# Sequence changes in a minibinder against a putative CheW protein

The target was a putative CheW protein from Halanaerobiales, or possibly one domain of it.

Target sequence: MLSKFNKGQKEVKKEEKQFVVFTVSGEHFGVDIHQTREIINTTELTFVPNAPSFVKGVINLRDEIIPIINLKKRLSLKDNESADEEKIIIVEINNNLIGMQVDDVKEMIRLNVDEIADPPEIIKGINKNYLSGVGKLNEKLLIILDLANILTKEEIEELDNVDLG

Starting binder: NNNRPLTRYEREMIRKMREGFEELMEAAEEVIEAGAEPTADELYEMFNEFFLQFKDEVKTREIMRVLRELVDEFQAFVREYEAQ

This is the structural model for those sequences.
Amino acid sequence: MLSKFNKGQKEVKKEEKQFVVFTVSGEHFGVDIHQTREIINTTELTFVPNAPSFVKGVINLRDEIIPIINLKKRLSLKDNESADEEKIIIVEINNNLIGMQVDDVKEMIRLNVDEIADPPEIIKGINKNYLSGVGKLNEKLLIILDLANILTKEEIEELDNVDLG
Amino acid sequence: NNNRPLTRYEREMIRKMREGFEELMEAAEEVIEAGAEPTADELYEMFNEFFLQFKDEVKTREIMRVLRELVDEFQAFVREYEAQ
């Protein structure tokens, strides 16, 4: 009987997260698959005059207008590389659908929570406020985004109040 | 609308994904039955191979929802295996 109670503690010790791994400007990032709503091929972005500065453009996806944020600028990544941004990852942030344009989606990986370290104050020039952790992907660094903090509350309110379509 | 009927494309992709997942589960179970002791990482490499087959076909929210269900199902399978 006691062994059945101890199963709950085993599950805490084996807590795992699944990440969609993608690249931006040569760096490997991860987002939790449960926060991911769609992964699509990049399509032409529609420029929106008077959109907030963090919005790169919008797409129309099955009658939904989805803002595409300027992820490279937000993460202070180099914008001068000629990498093709071939994918859009659509996530949900506080009931808003937001698109992130990325170079490519590489794989899915599992990490135990024990394998995820707290991010330093700055890693690869990225402010830790946008990150939930760092991990290892074979011989490479995996930078895990904190989607809850990618946009501020004020920025989310700006999206709610702007006419994007 | 999240509750709309599935399109023909969605039904076909979901069917193919579920068939691919069944093949993954059969392969994983066969490896375990053969007496190999795969690590959780090795089992998840098999899942990644499945994911890579479909990553370019996960084009709608409904297909993505099924993929997330399969992730959860595989995770539960690995957890049960590790608890042995």
């Amino acid at each position: 009987m006691l062994s059945k109670f101890n199963k709950g503690q085993k599950e805490v010790k084996k807590e795992e997260k699944q990440f969609v791994v993608f690249t931006v400007s040569g760096e490997h990032f991860g987002v939790d698959i449960h926060q991911t709503r769609e992964i699509i091929n990049t399509t032409e972005l529609t420029f929106v005059p008077n959109a907030p500065s963090f919005v790169k453009g919008v797409i129309n996806l099955r009658d939904e207008i989805i803002p595409i944020i300027n992820l490279k600028k937000r993460l202070s990544l180099k914008d001068n590389e000629s990498a093709d941004e071939e994918k859009i990852i659509i996530v949900e942030i506080n009931n808003n659908l937001i698109g992130m344009q990325v170079d490519d989606v590489k794989e899915m990986i599992r990490l135990n929570v024990d394998e995820i370290a707290d991010p330093p104050e700055i890693i690869k020039g990225i402010n830790k406020n946008y990150l939930s952790g760092v991990g290892k992907l074979n011989e490479k660094l995996l930078i895990i985004l904190d989607l809850a903090n990618i946009l501020t509350k004020e920025e989310i309110e700006e999206l709610d109040n702007v006419d994007l379509g | 609308n999240n509750n709309r009927p599935l399109t023909r494309y969605e039904r076909e992709m979901i069917r193919k994904m579920r068939e691919g997942f069944e093949e993954l589960m059969e392969a994983a179970e066969e490896v375990i039955e053969a007496g190999a002791e795969p690590t959780a990482d090795e089992l998840y490499e098999m899942f990644n191979e499945f994911f890579l087959q479909f990553k370019d076909e996960v084009k709608t929210r409904e297909i993505m929802r099924v993929l997330r269900e399969l992730v959860d199902e595989f995770q539960a399978f690995v957890r049960e295996y590790e608890a042995q």

Binding was never measured; all structures and outcomes below are computational predictions.

## Tyr44→Leu

With the starting sequence as the baseline, Tyr44→Leu lowered predicted affinity. The change replaced an aromatic side chain in the binder's second helix with an aliphatic one. Neither sequence could be placed reliably on the target, so contacts offered no explanation.

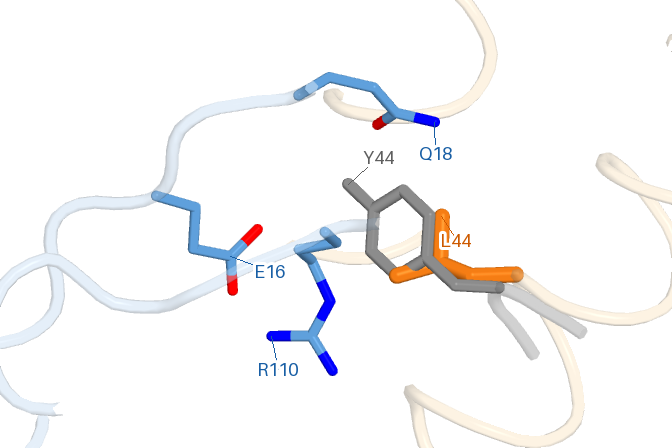
Tyr44→Leu with target Glu16, Gln18 and Arg110, showing the old side chain in gray, the new in orange and target residues in blue. Each close-up shows one of several predicted models, with close polar atoms joined by dashes; a bond that most other predictions lack is treated as absent in the text.

## Tyr44→Thr

Tyr44→Thr likely made the binder looser than the parent sequence, in the model's estimate. With this small, branched, polar residue, the binding position remained unresolved.

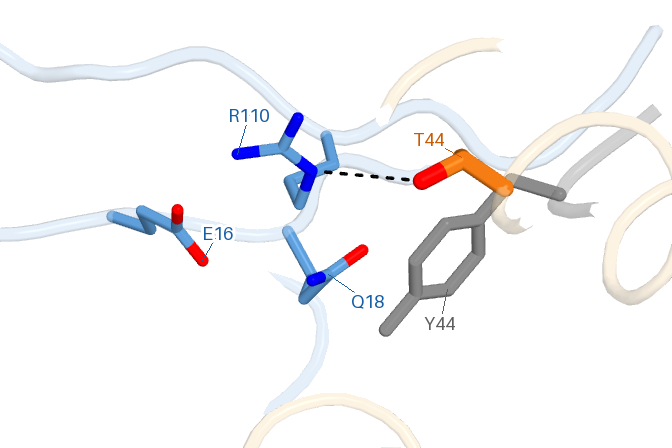
Tyr44→Thr with target Glu16, Gln18 and Arg110.

## Glu82→Ser

With Glu82→Ser, the binder was expected to bind about as strongly as before. Removing this negative charge near the end of the third helix left the placement uncertain, and the change was not kept.

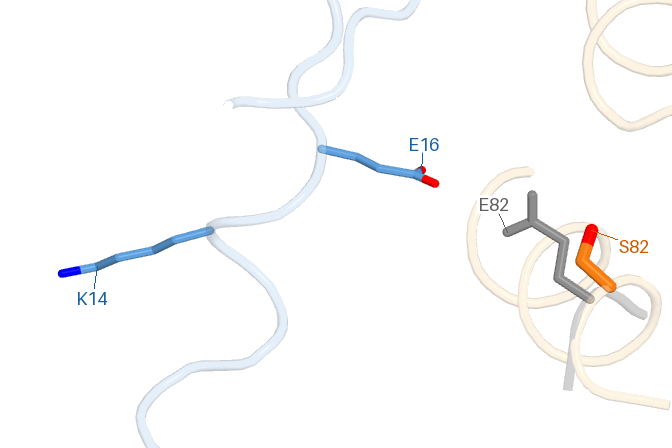
Glu82→Ser with target Lys14 and Glu16.

## Leu67→Val

Applied to the parent sequence, Leu67→Val disfavored predicted binding. Valine is shorter and less suited to helices than leucine, which may have mattered in the third helix, but there were no reliable contacts to compare.

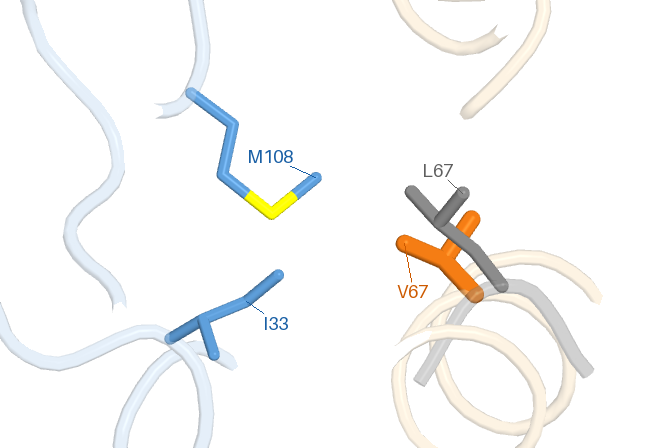
Leu67→Val with target Ile33 and Met108.

## Arg68→Glu

Arg68→Glu lowered computed affinity relative to the parent sequence. It reversed a charge on the third helix, and without a settled complex the loss could not be traced to any target residue.

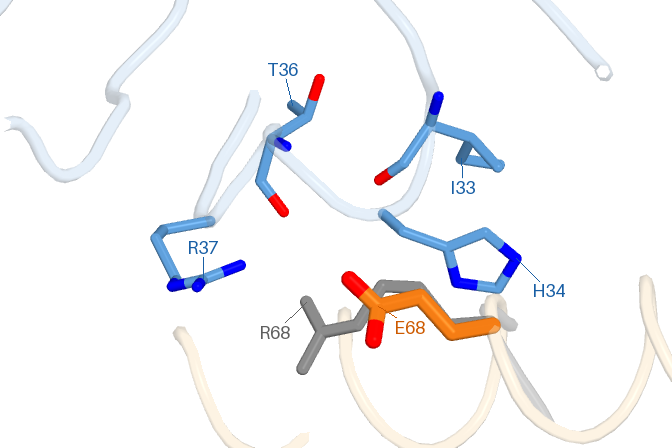
Arg68→Glu with target Ile33, His34, Thr36 and Arg37.

## Lys55→Leu

Lys55→Leu left the binder neither clearly tighter nor looser in the prediction. A hydrophobic residue here, in the loop between the second and third helices, did not settle the placement. The starting sequence remained the parent.

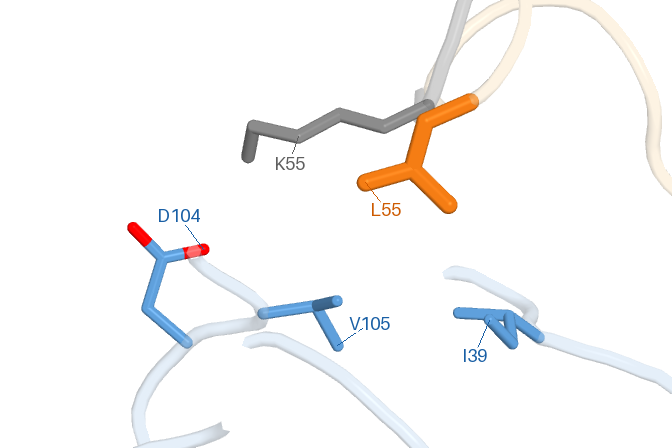
Lys55→Leu with target Ile39, Asp104 and Val105.

## Lys59→Asn

With Lys59→Asn, the binder was predicted to bind far more strongly, and this candidate became the parent sequence. A well-defined complex now appeared, although Asn59, in the same loop, only grazed target Glu38, Ile39, Ile40 and Arg62.

Such light contact did not explain the gain. Removing a positive charge near target Arg62 may have helped, or asparagine may have favored a loop shape that let binder Val58 form its backbone hydrogen bond with target Ile39.

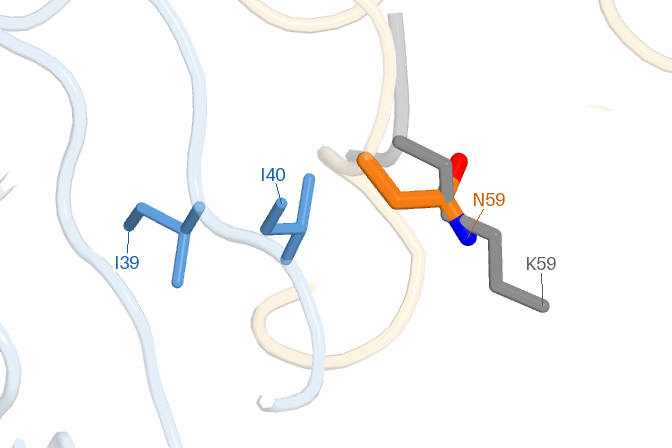
Lys59→Asn with target Ile39 and Ile40.

## Phe51→Tyr

Phe51→Tyr strongly disfavored modelled binding relative to the new parent sequence. Both rings, on the second helix, lay against target Glu107 and Met108, and tyrosine added a hydrogen bond to the backbone of target Lys106.

However, binder Val58 lost its backbone hydrogen bond and packing with target Ile39, and binder Arg61 stopped resting against target Glu38. Accommodating the hydroxyl may have shifted the loop away from the target's strand, costing more than the new bond supplied.

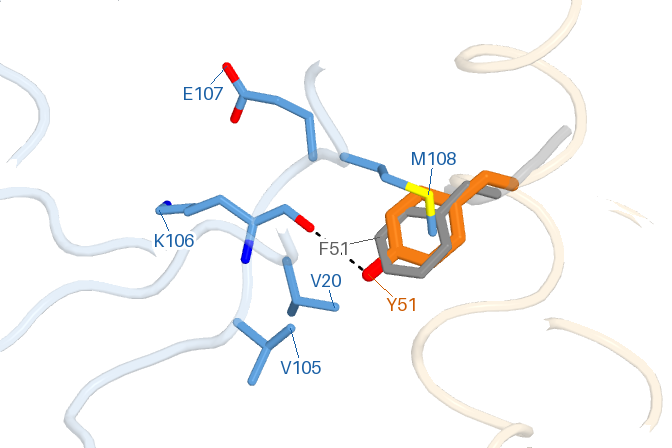
Phe51→Tyr with target Val20, Val105, Lys106, Glu107 and Met108.

## Arg61→Lys

Against the parent sequence, Arg61→Lys sharply lowered predicted affinity. Arginine, early in the third helix, had formed salt bridges with target Glu38 and Glu64. Lysine still touched Glu38 but made neither bridge, and binder Met64 also lost contact with Glu38. Positive charge alone seemed insufficient: arginine's longer reach and broad guanidinium group probably let it engage both carboxylates.

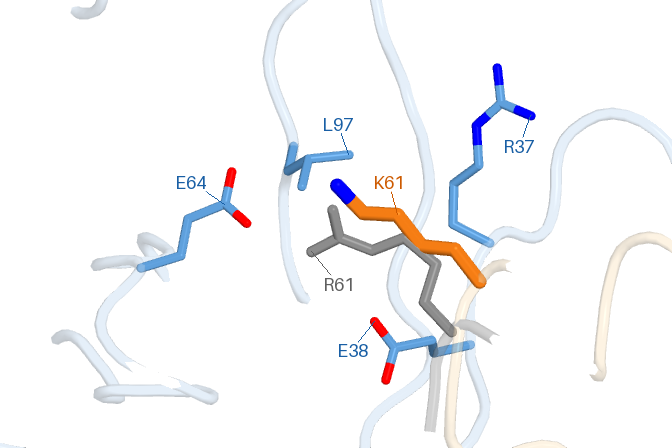
Arg61→Lys with target Arg37, Glu38, Glu64 and Leu97.

## Gln75→Lys

Gln75→Lys was predicted to make the binder much looser than the parent sequence. Glutamine, on the third helix, had only brushed target Glu16 and Gln18. Lysine lay against Glu16 and hydrogen-bonded to its backbone, without forming a salt bridge, while binder Arg61 lost its packing against target Glu38. These small differences did not readily explain so large a drop.

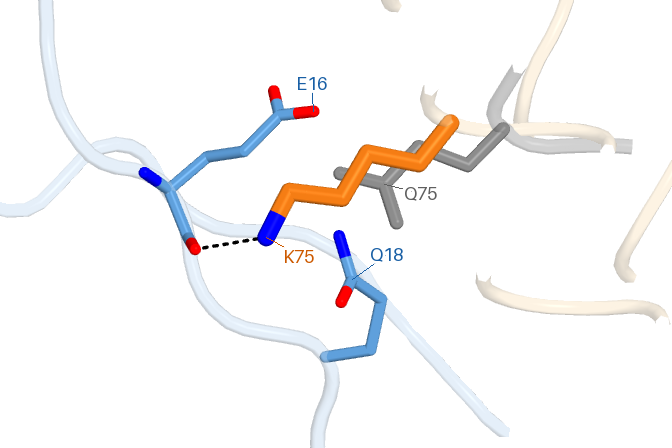
Gln75→Lys with target Glu16 and Gln18.

## Phe47→Ile + Arg61→Glu

Carrying Phe47→Ile + Arg61→Glu, the binder was expected to bind far less strongly. Ile47, on the second helix, kept phenylalanine's contact with target Met108. Glu61 made a hydrogen bond from its backbone to target Glu38, but the salt bridges to target Glu38 and Glu64 were gone.

Elsewhere, binder Tyr44, Phe51 and Asp72 gained contacts with target Glu16, Val105 and His34, respectively, while binder Leu67 and Val71 left target Ile33. An acid facing acids was a plausible liability, consistent with the lysine result, but the two changes could not be separated.

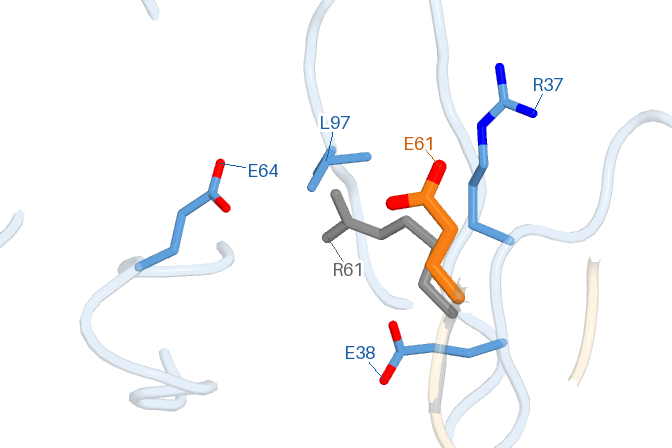
Arg61→Glu with target Arg37, Glu38, Glu64 and Leu97.

## Phe47→Tyr + Val71→Leu

Applied to the parent sequence, Phe47→Tyr + Val71→Leu disfavored computed binding. Tyr47 still met target Met108. On the third helix, Leu71 kept valine's contacts with target Gln18 and Ile33 but not Met108. Binder Met64 also lost target Glu38, and binder Leu67 lost target Ile33. The bulkier pair may have fitted this largely hydrophobic patch less snugly, though neither change was tested alone.

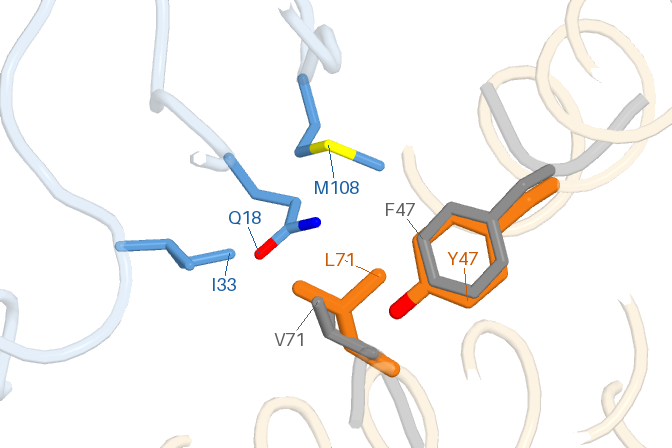
Phe47→Tyr + Val71→Leu with target Gln18, Ile33 and Met108.

## Met64→Phe + Gln75→Glu

Met64→Phe + Gln75→Glu greatly lowered predicted affinity, and the complex was no longer well defined. Binder Met64, on the third helix, had nestled against target Ile33, Thr36, Arg37 and Glu38, where a rigid ring might fit less easily. Binder Gln75 had sat near target Glu16, which could repel a glutamate. Either change, or both, could have been responsible.

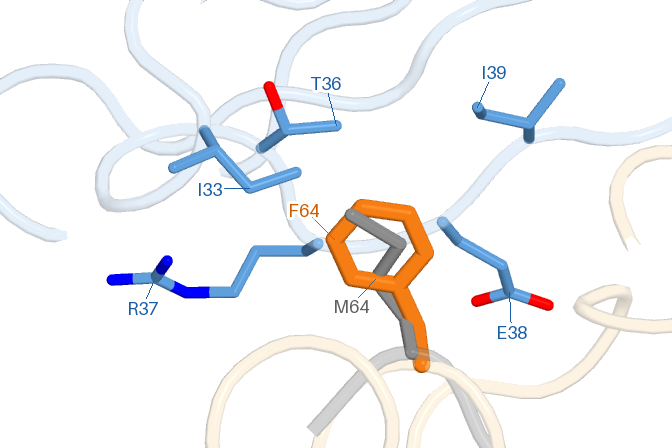
Met64→Phe with target Ile33, Thr36, Arg37, Glu38 and Ile39.

## Tyr44→Ser

Tyr44→Ser made the binder tighter in the prediction, and this candidate became the parent sequence. Serine, like tyrosine, lay against target Arg110. Binder Gln75 gained a hydrogen bond to that arginine, while binder Arg61 lost its packing against target Glu38.

The small side chain may have given Arg110 room to reach Gln75. Smallness was not an established rule, however: threonine had fared worse than tyrosine, albeit before Asn59 was present.

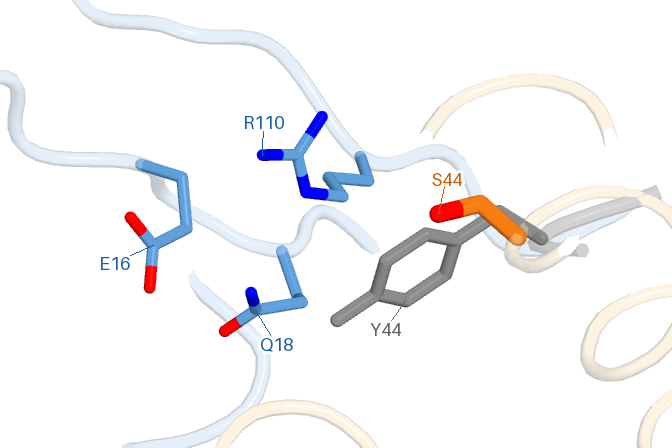
Tyr44→Ser with target Glu16, Gln18 and Arg110.

## Ser44→Met

With Ser44→Met, the binder was predicted to bind less strongly than the parent sequence. Methionine kept the contact with target Arg110. Binder Phe51 and Lys55 gained packing against target Val105, and Lys55 also reached target Lys106.

Binder Val58, however, again lost its backbone hydrogen bond and packing with target Ile39, and binder Arg61 lost contact with target Arg37. The longer side chain may have tilted the binder at the loop's expense.

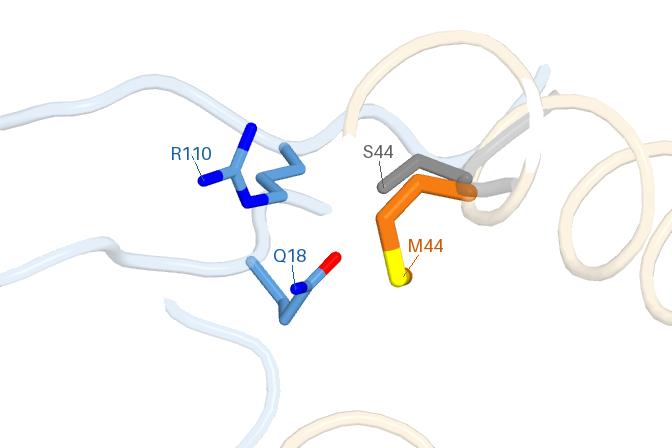
Ser44→Met with target Gln18 and Arg110.

## Arg4→Gln + Val58→Leu

Applied to the Ser44 parent sequence, Arg4→Gln + Val58→Leu favored predicted binding, and both changes were kept. Arg4, in the binder's N-terminal loop, had sat near the like charge of target Arg62, whereas Gln4 made no lasting target contact. Leu58 preserved valine's backbone hydrogen bond and packing with target Ile39. Binder Glu82 lost a salt bridge to target Arg110.

Relief of repulsion, a better hydrophobic fit, or both could have produced the gain.

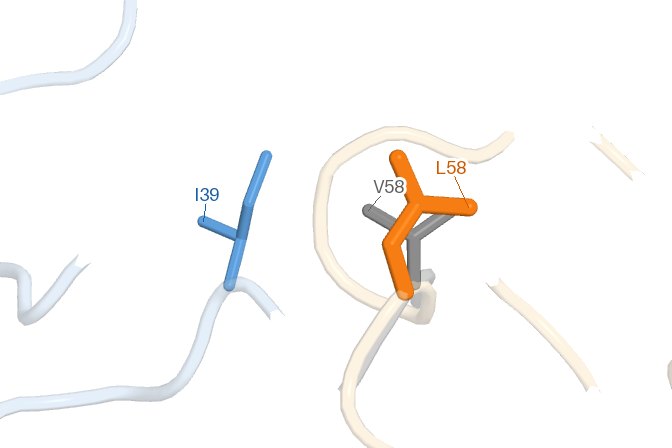
Val58→Leu with target Ile39.

## The resulting design

The best design carried Arg4→Gln + Tyr44→Ser + Val58→Leu + Lys59→Asn. It was predicted to bind far better than the starting sequence, with a confidently modelled interface.

Final binder: NNNQPLTRYEREMIRKMREGFEELMEAAEEVIEAGAEPTADELSEMFNEFFLQFKDELNTREIMRVLRELVDEFQAFVREYEAQ

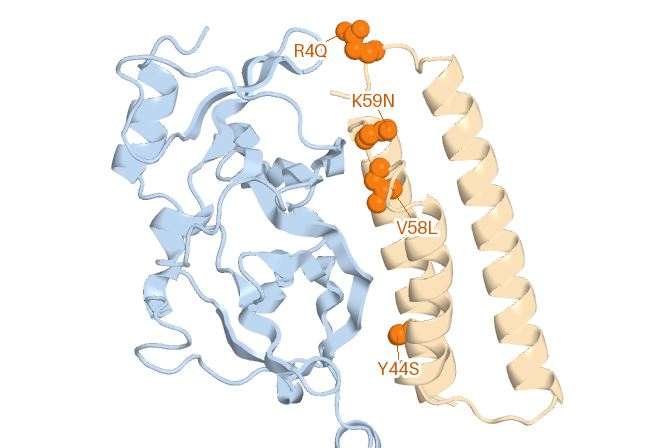
The final complex, with the target in pale blue, the binder in pale orange and side chains differing from the start as orange spheres.

## What the target wants from a binder

The predictions favored two helices and their connecting loop laid against the target's strands. In the loop, they favored asparagine over lysine at 59 and an aliphatic residue at 58, with its backbone hydrogen-bonded to target Ile39. Arginine at binder position 61, bridging target Glu38 and Glu64, was strongly preferred to lysine.

The modelled packing came largely from binder Phe47, Phe51 and Val71 around target Met108, and from binder Met64 and Val71 against target Ile33. Serine was preferred to tyrosine or methionine at 44, beside target Arg110, and glutamine to lysine at 75, where it finally hydrogen-bonded to target Glu16 and Gln18.

Binder Asp41, Asp56 and Arg79 formed salt bridges with target Arg110, Lys87 and Glu16, respectively. Binder Asn48, Lys55 and Arg68 hydrogen-bonded to the target's backbone, and binder Asp72 to target His34. Most of these polar positions were never varied.

The predictions argued against tyrosine at 51 and, more tentatively, against added bulk in the hydrophobic patch, acids facing the target's glutamates and positive charge at 4 or 59 near target Arg62. New contacts did not pay off in the candidates that gave up the backbone bond to target Ile39 or the salt bridges of binder Arg61.